A binder for this site has to cover greasy leucine and proline side chains while accommodating the charged and polar groups around them, on a surface that is part helix and part loop. The target was a peptidyl-prolyl cis-trans isomerase from Bacteroidota. All structures and binding effects here were predicted by a model, and experiments might tell a different story.

Target sequence: MHRFVYILITLVLFSCQEEEPDQPKEVNWTKNDSYTLGKNVAENEELKIRIFLEMHKDWDVQQTGTGLRYYIYEKGDGPIPERKQVAEIEYVVSLLDGTECYRTEDDEYEELLVDQSDVETGVQEAIKLMHVGDRAKLIIPSHIGHGLLGDRNKIPPLTTLVVDLHLMGIK

Starting minibinder, 70 residues: MDFLDEFNLSPDDKAFIYGVLKLIEEREIDDEWAVEVLKQVLAAVKGEESPEMVEEAKEILKKYREALKQ

Predicted starting complex, target first:
């Protein structure tokens, strides 16, 4: 009926070699074992996102195949950014609990080279779904955000981001 | 013996944490942030946070590094 999944065992086998003492020797790590633990961690994050969305039912959220959620709440009439263009953006980055991590100043913007700047994968995906002038709420699961390690600053490990993003222009 | 045995972790969770430890060393994460990574991982695998997890994370990191040097 249910497969018994042995997640994480393969990571132990990948850890070093020789001899990480005290490692279980009879435990074999496989892709399926890693998938199951990754699935449990991802399911915990997914639950937190669903709870957040229950508190924001007025957001008409769309979800992509990567797990990005977005809600364009103000529509512009400009073009969609393309690879190698420079997008001009304003943003507020927060956590699910409302803690604000980063924001642009009100009379400033930041420049983002589409598909090339080292920013969250989810933000790069989102701007290609937006027209210049759009404002969007984004919910970015950690795997397309800052991942397992966070950003070594204000964004903790394994953390979902809530981003308010304004695509102001393209150069 | 596996030093993670004293932390009440399943074999699958121990294997995951060993992978995290390997990543921490490969990316040369400083100690303070490595402890934060391990704390968040412990919370995720146990499904709850507890005050003891900071000290558990510190001890896990220390023991792993000692094992690598032996």
């Amino acid at each position: 009926m249910h497969r018994f999944v042995y997640i994480l065992i393969t990571l132990v086998l990948f850890s070093c070699q020789e001899e990480e003492p005290d490692q279980p020797k009879e435990v074999n790590w496989t892709k399926n074992d890693s998938y199951t633990l990754g699935k449990n961690v991802a399911e915990n994050e997914e639950l937190k996102i669903r709870i957040f969305l229950e508190m924001h039912k007025d957001w008409d959220v769309q979800q992509t195949g990567t797990g990005l959620r977005y809600y364009i709440y103000e529509k512009g009439d400009g073009p969609i950014p393309e690879r190698k263009q420079v997008a001009e953006i304003e943003y507020v980055v927060s956590l699910l609990d409302g803690t604000e991590c980063y924001r642009t100043e009100d009379d400033e913007y930041e420049e983002l080279l589409v598909d090339q700047s080292d920013v969250e994968t989810g933000v790069q995906e989102a701007i290609k779904l937006m027209h210049v002038g759009d404002r969007a709420k984004l919910i970015i699961p950690s795997h397309i955000g800052h991942g397992l390690l966070g950003d070594r600053n204000k964004i903790p490990p394994l953390t979902t981001l809530v981003v308010d993003l304004h695509l102001m222009g393209i150069k | 013996m596996d030093f993670l045995d004293e932390f009440n972790l399943s074999p699958d969770d121990k294997a995951f944490i060993y992978g995290v430890l390997k990543l921490i060393e490969e990316r040369e994460i400083d100690d303070e942030w490595a402890v934060e990574v391990l704390k968040q991982v412990l919370a995720a695998v146990k499904g709850e946070e507890s005050p003891e997890m900071v000290e558990e994370a510190k001890e896990i990191l220390k023991k792993y590094r000692e094992a690598l040097k032996q």

At the start, the binder's second helix set F16, V20 and L23 against target L37, L148 and L149, respectively. From the third helix, W33 hydrogen-bonded to the backbone of target L149 and lay against target R152, N153, P156 and P157. All mutations below were in the binder.

Round 1 combined K22L/R27D/I29W. In the second helix, K22 had no lasting contact and R27 grazed target L149 and R152, while I29, in the following loop, rested on target R152. The model judged the variant less likely to bind than the start. It could not be placed reliably, so the responsible mutation remained unclear.

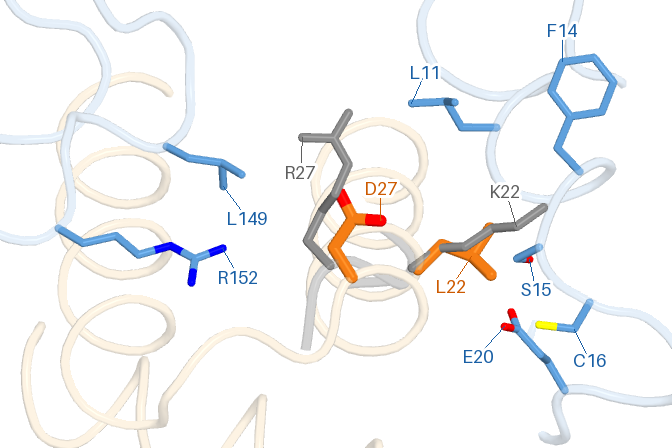
R27D and K22L overlaid on the earlier pose near target E20, L149 and R152, with old side chains gray, new ones orange and target residues blue. Dashes in these pictures mark polar contacts in a single prediction; the description keeps to bonds found in a majority of the models.

Round 2 put F16Y/G19W into the second helix, where F16 lay on target L37 and G19 had no regular partner. The predicted chance of binding hardly changed, and the starting design remained the current lead. The binder shifted, with Y16 reaching target L37 and V41 and W19 brushing target S34. The extra aromatic surface apparently bought little.

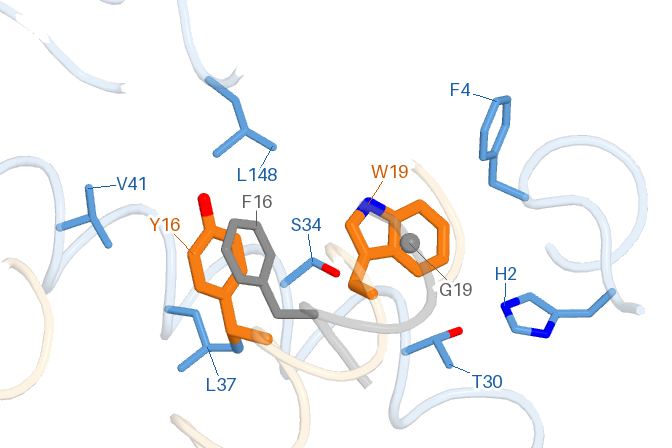
F16Y and G19W with target S34, L37 and V41.

Round 3 tried I29V/V41M, altering the loop residue on target R152 and a third-helix valine that skimmed target L148 and L158. Binding became less likely, by the model. No dependable pose emerged to show whether the shorter side chain or the longer one mattered.

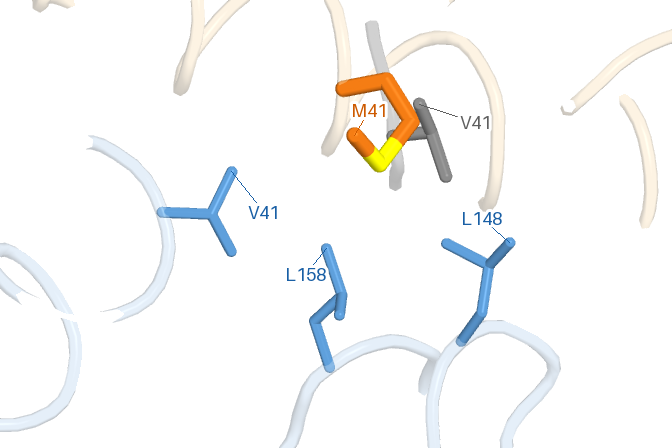
Binder V41M beside target V41, L148 and L158.

In round 4, F16L/K22W/Q40I replaced the ring on target L37, the unengaged lysine and a third-helix glutamine lying on target P157. This variant came out less likely to bind in the prediction. Its placement was uncertain, leaving no contacts to explain why.

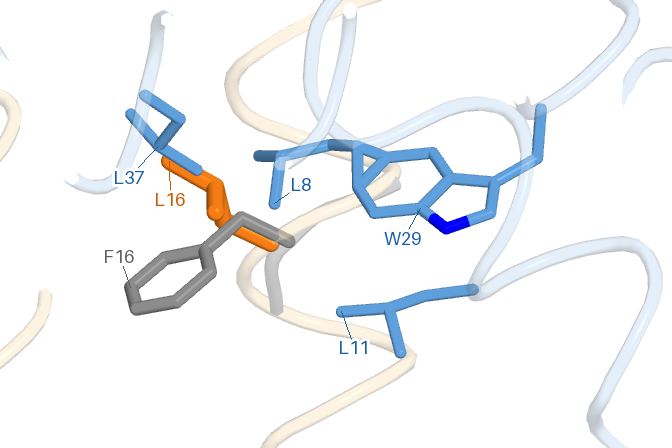
F16L superimposed on the earlier pose, near target W29 and L37.

Round 5 tested Q40A alone, shortening that same neighbor of target P157. The model rated it more likely to bind, and it became the current lead. A40 still touched the proline, but the binder moved and its E49 gained a salt bridge with target K48. A methyl group probably let the helix settle more comfortably against the target loop than glutamine had.

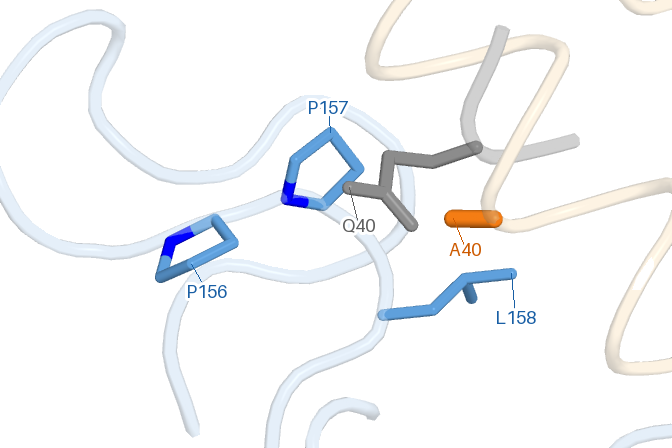
Q40A facing target P156, P157 and L158.

Round 6 introduced L23R where the second helix met target L149. Predicted binding became far less likely. There was no trustworthy pose, but replacing a leucine-to-leucine contact with a charged group plausibly sacrificed hydrophobic packing and added a desolvation cost.

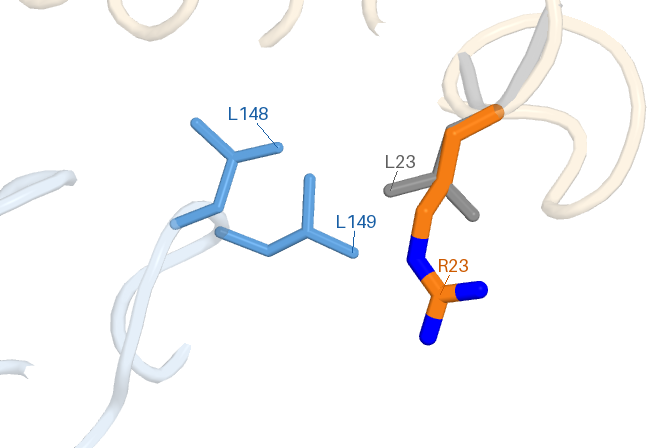
L23R overlaid on the earlier pose beside target L148 and L149.

Round 7 brought F16L/E36L, at residues touching target L37 and, from the third helix, target P157. The pair made binding more likely by the model and joined Q40A in the current lead. Both leucines kept those partners in a shifted pose. Binder A44 lost contact with target V41, while binder D12 no longer sat near the like-charged target D33. Less repulsion and a nonpolar neighbor for the proline could both have helped, though neither mutation was tested alone.

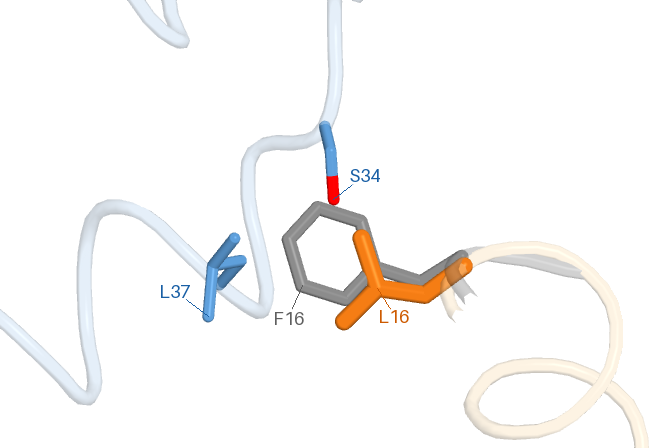
F16L near target S34 and L37, with the old binder superimposed on the new pose.

Round 8 was V45L/A67K. V45, in the third helix, just reached target N40, and A67, in the fourth, made no consistent contact. The model found this design far less likely to bind. L45 still only grazed the asparagine and K67 found no partner, but the pose changed and binder V37 came off target L148 and L149. Losing that hydrophobic packing may explain the drop.

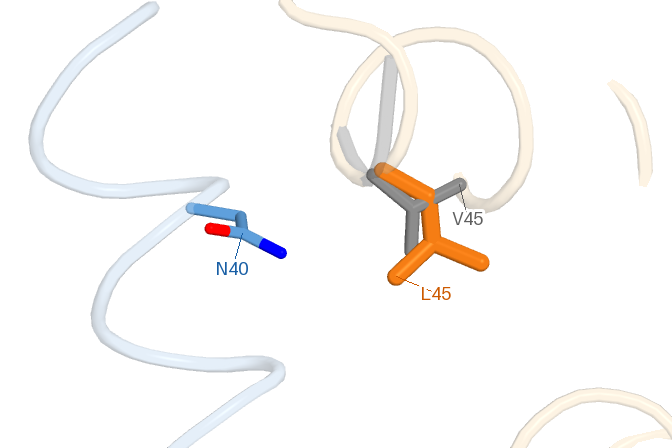
V45L beside target N40, with the old binder aligned to the new pose.

Round 9 used L36V to shorten the leucine resting on target P157. The result was less likely to bind, according to the model. Valine kept the proline contact, but binder A40 lost its contact with target L158. Perhaps a beta-branched residue, with less reach and a weaker preference for helices, seated this stretch less well.

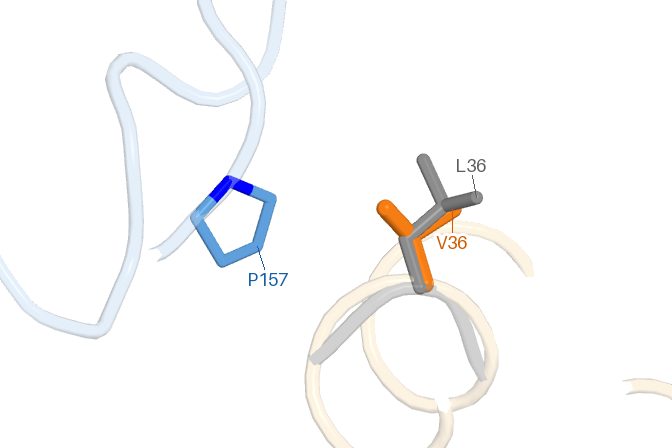
L36V against target P157, with the old binder overlaid on the new pose.

Round 10 combined A15R/A43S/V45L. A15, in the second helix, had no stable contact, while A43 and V45 lightly touched target N44 and N40, respectively. The modelled likelihood of binding rose, and all three entered the current lead. R15 formed a salt bridge with target D33 and a backbone hydrogen bond with target W29, whereas S43 and L45 made only glancing contacts. Arginine offered the clearest explanation, although it was not isolated. Evidently V45L, also present in round 8, could be tolerated.

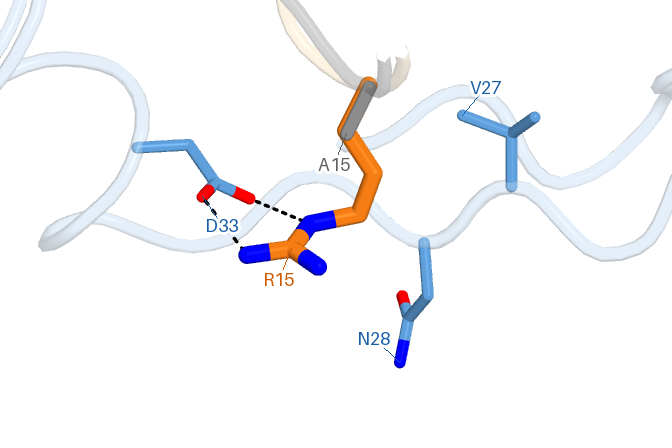
A15R near target V27, N28 and D33, with the old binder placed on the new pose.

Round 11 applied L16D/A44T/L45Q. By then, L16 lay against target W29, D33 and L37, A44 again met target V41, and L45 brushed target L37 and N40. The model considered this combination more likely to bind, so it was carried forward. D16 touched target L37 and hydrogen-bonded to its backbone, T44 spanned target L37, N40 and V41, and Q45 had no steady partner. Binder I29 and V41 gained contacts with target R152 and L37, respectively, while binder L68 left target P24. A closer fit around the target helix probably contributed, with the credit belonging to the set.

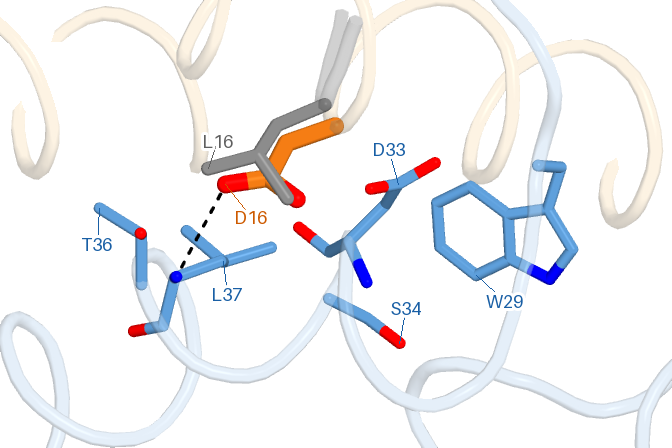
L16D among target W29, D33 and L37.

Round 12 redistributed bulk in the third helix with V37A/A40F. V37 had contacted target L148, L149 and P157, and A40 had contacted target P157 and L158. Binding was far less likely in the model, which gave no reliable pose. Alanine may have left a hollow, phenylalanine may have crowded the loop, or both.

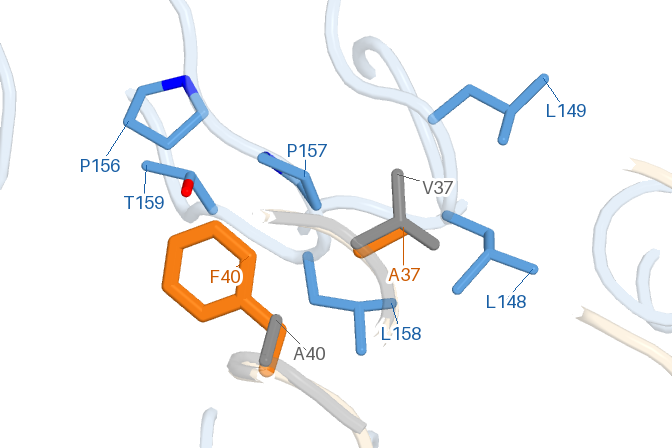
V37A and A40F overlaid on the earlier pose, facing target L148, L149, P157 and L158.

Round 13 made the single mutation T44V, at the threonine against target L37, N40 and V41. By the model, the variant was far less likely to bind, and its position could not be established. Valine is nearly the same shape but lacks the hydroxyl, suggesting that polarity mattered here, although no hydrogen bond had been identified for T44.

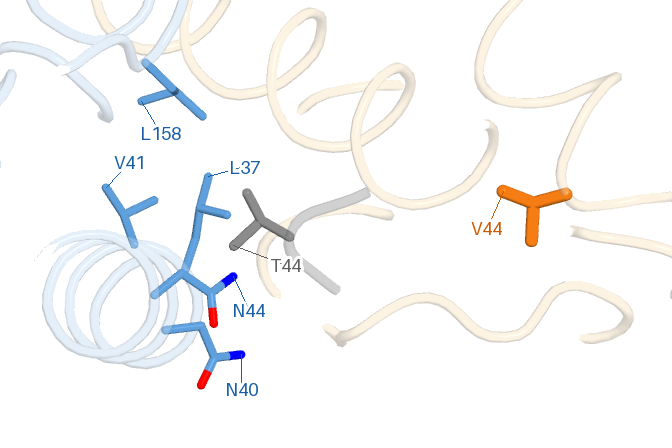
T44V superimposed on the earlier pose near target L37, N40 and V41.

Round 14 changed the second helix with D12A/D16Y/L23I. D12 had skimmed target T36, D16 had bonded to the backbone of target L37, and L23 had leaned on target L149. The predicted likelihood of binding fell. A12 grazed target D33, Y16 spread over target W29, D33, S34 and L37, and I23 met target W29 and L149. However, the hydrogen bond disappeared and binder V41 lost target L37, which may have outweighed the broader coverage.

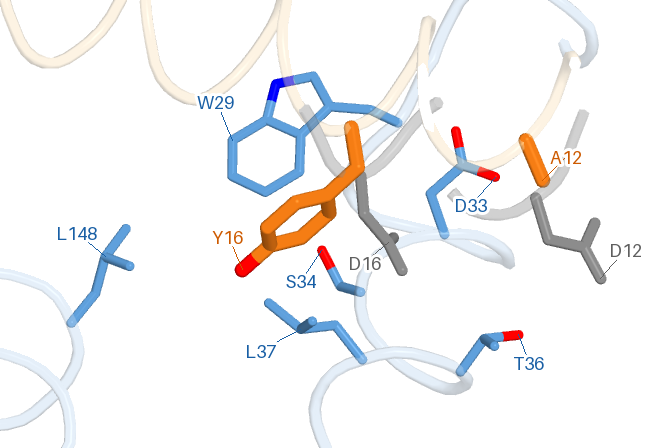
D16Y and D12A with target W29, D33, T36 and L37.

Round 15 added a side chain with G19T, where glycine had made faint contact with target W29. This left the design far less likely to bind, by the model. T19 found no lasting partner, the pose shifted, and binder R15 lost its contact with target D33. Since tryptophan had been tolerated here alongside F16Y in round 2, size alone was a poor explanation. Threonine's branching or the changed surroundings may have mattered.

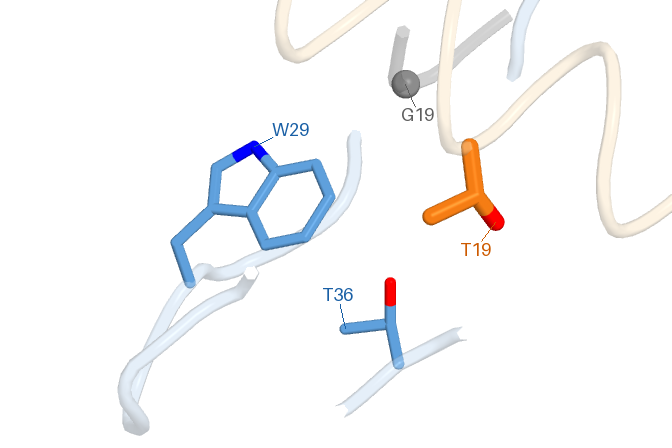
G19T near target W29 and T36.

Round 16 tried M1S/R15E/E49R. The terminal M1 had no regular contact, R15 rested against target D33, and the loop residue E49 paired with target K48. The model rated binding far less likely. The binder shifted, and none of the new residues held a contact. Both reversals gave a binder residue the same charge as its former partner, so repulsion was a likely cause, though their effects were not separated.

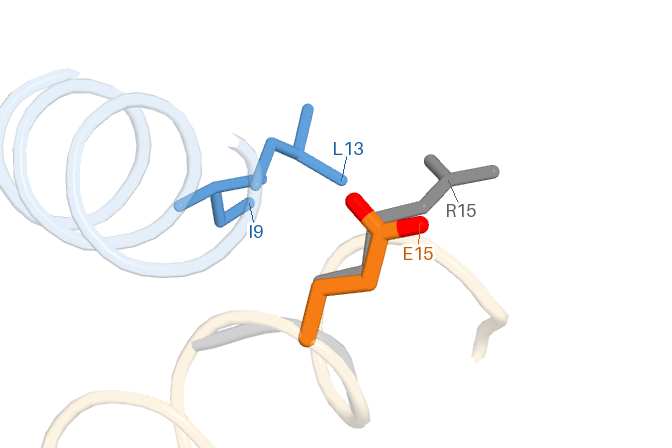
R15E with target I9 and L13, the old binder overlaid on the new pose.

The best design overall came from round 11 and was far more likely to bind than the start, by the model, with a confidently predicted interface. Relative to the start, it carried A15R/F16D/E36L/Q40A/A43S/A44T/V45Q.

Final sequence: MDFLDEFNLSPDDKRDIYGVLKLIEEREIDDEWAVLVLKAVLSTQKGEESPEMVEEAKEILKKYREALKQ

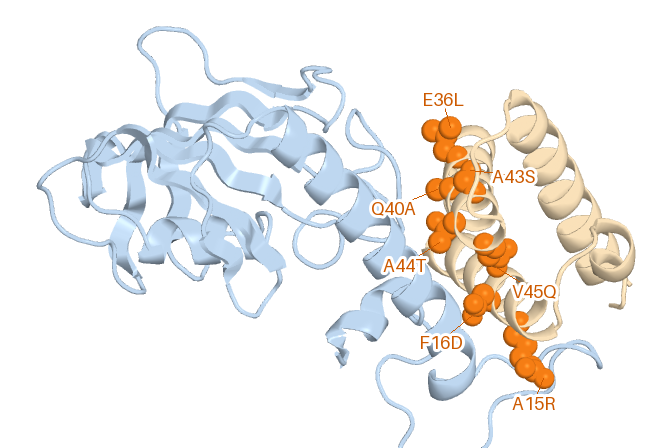
The whole final complex, with the target pale blue, the binder pale orange and side chains that differ from the start as orange spheres.

Against the target loop holding L148, L149, P157 and L158, the predictions favored a nonpolar binder face: L23, W33, L36, V37 and a small alanine at 40. W33 also supplied a hydrogen bond to the target backbone, though it was never varied. Binder I29 and Y18 added contacts with target R152 and V27. Around target L37, the preference was more polar, with binder D16 hydrogen-bonding to the backbone and T44 packing alongside binder V41. Nearby, the model favored complementary charges, positive at binder position 15 for target D33 and negative at 49 for target K48.

The predictions argued against arginine at binder position 23, threonine at 19, and valine at 36 or 44, each tested alone. They also disfavored reversing the two charges together, or shrinking position 37 while enlarging 40.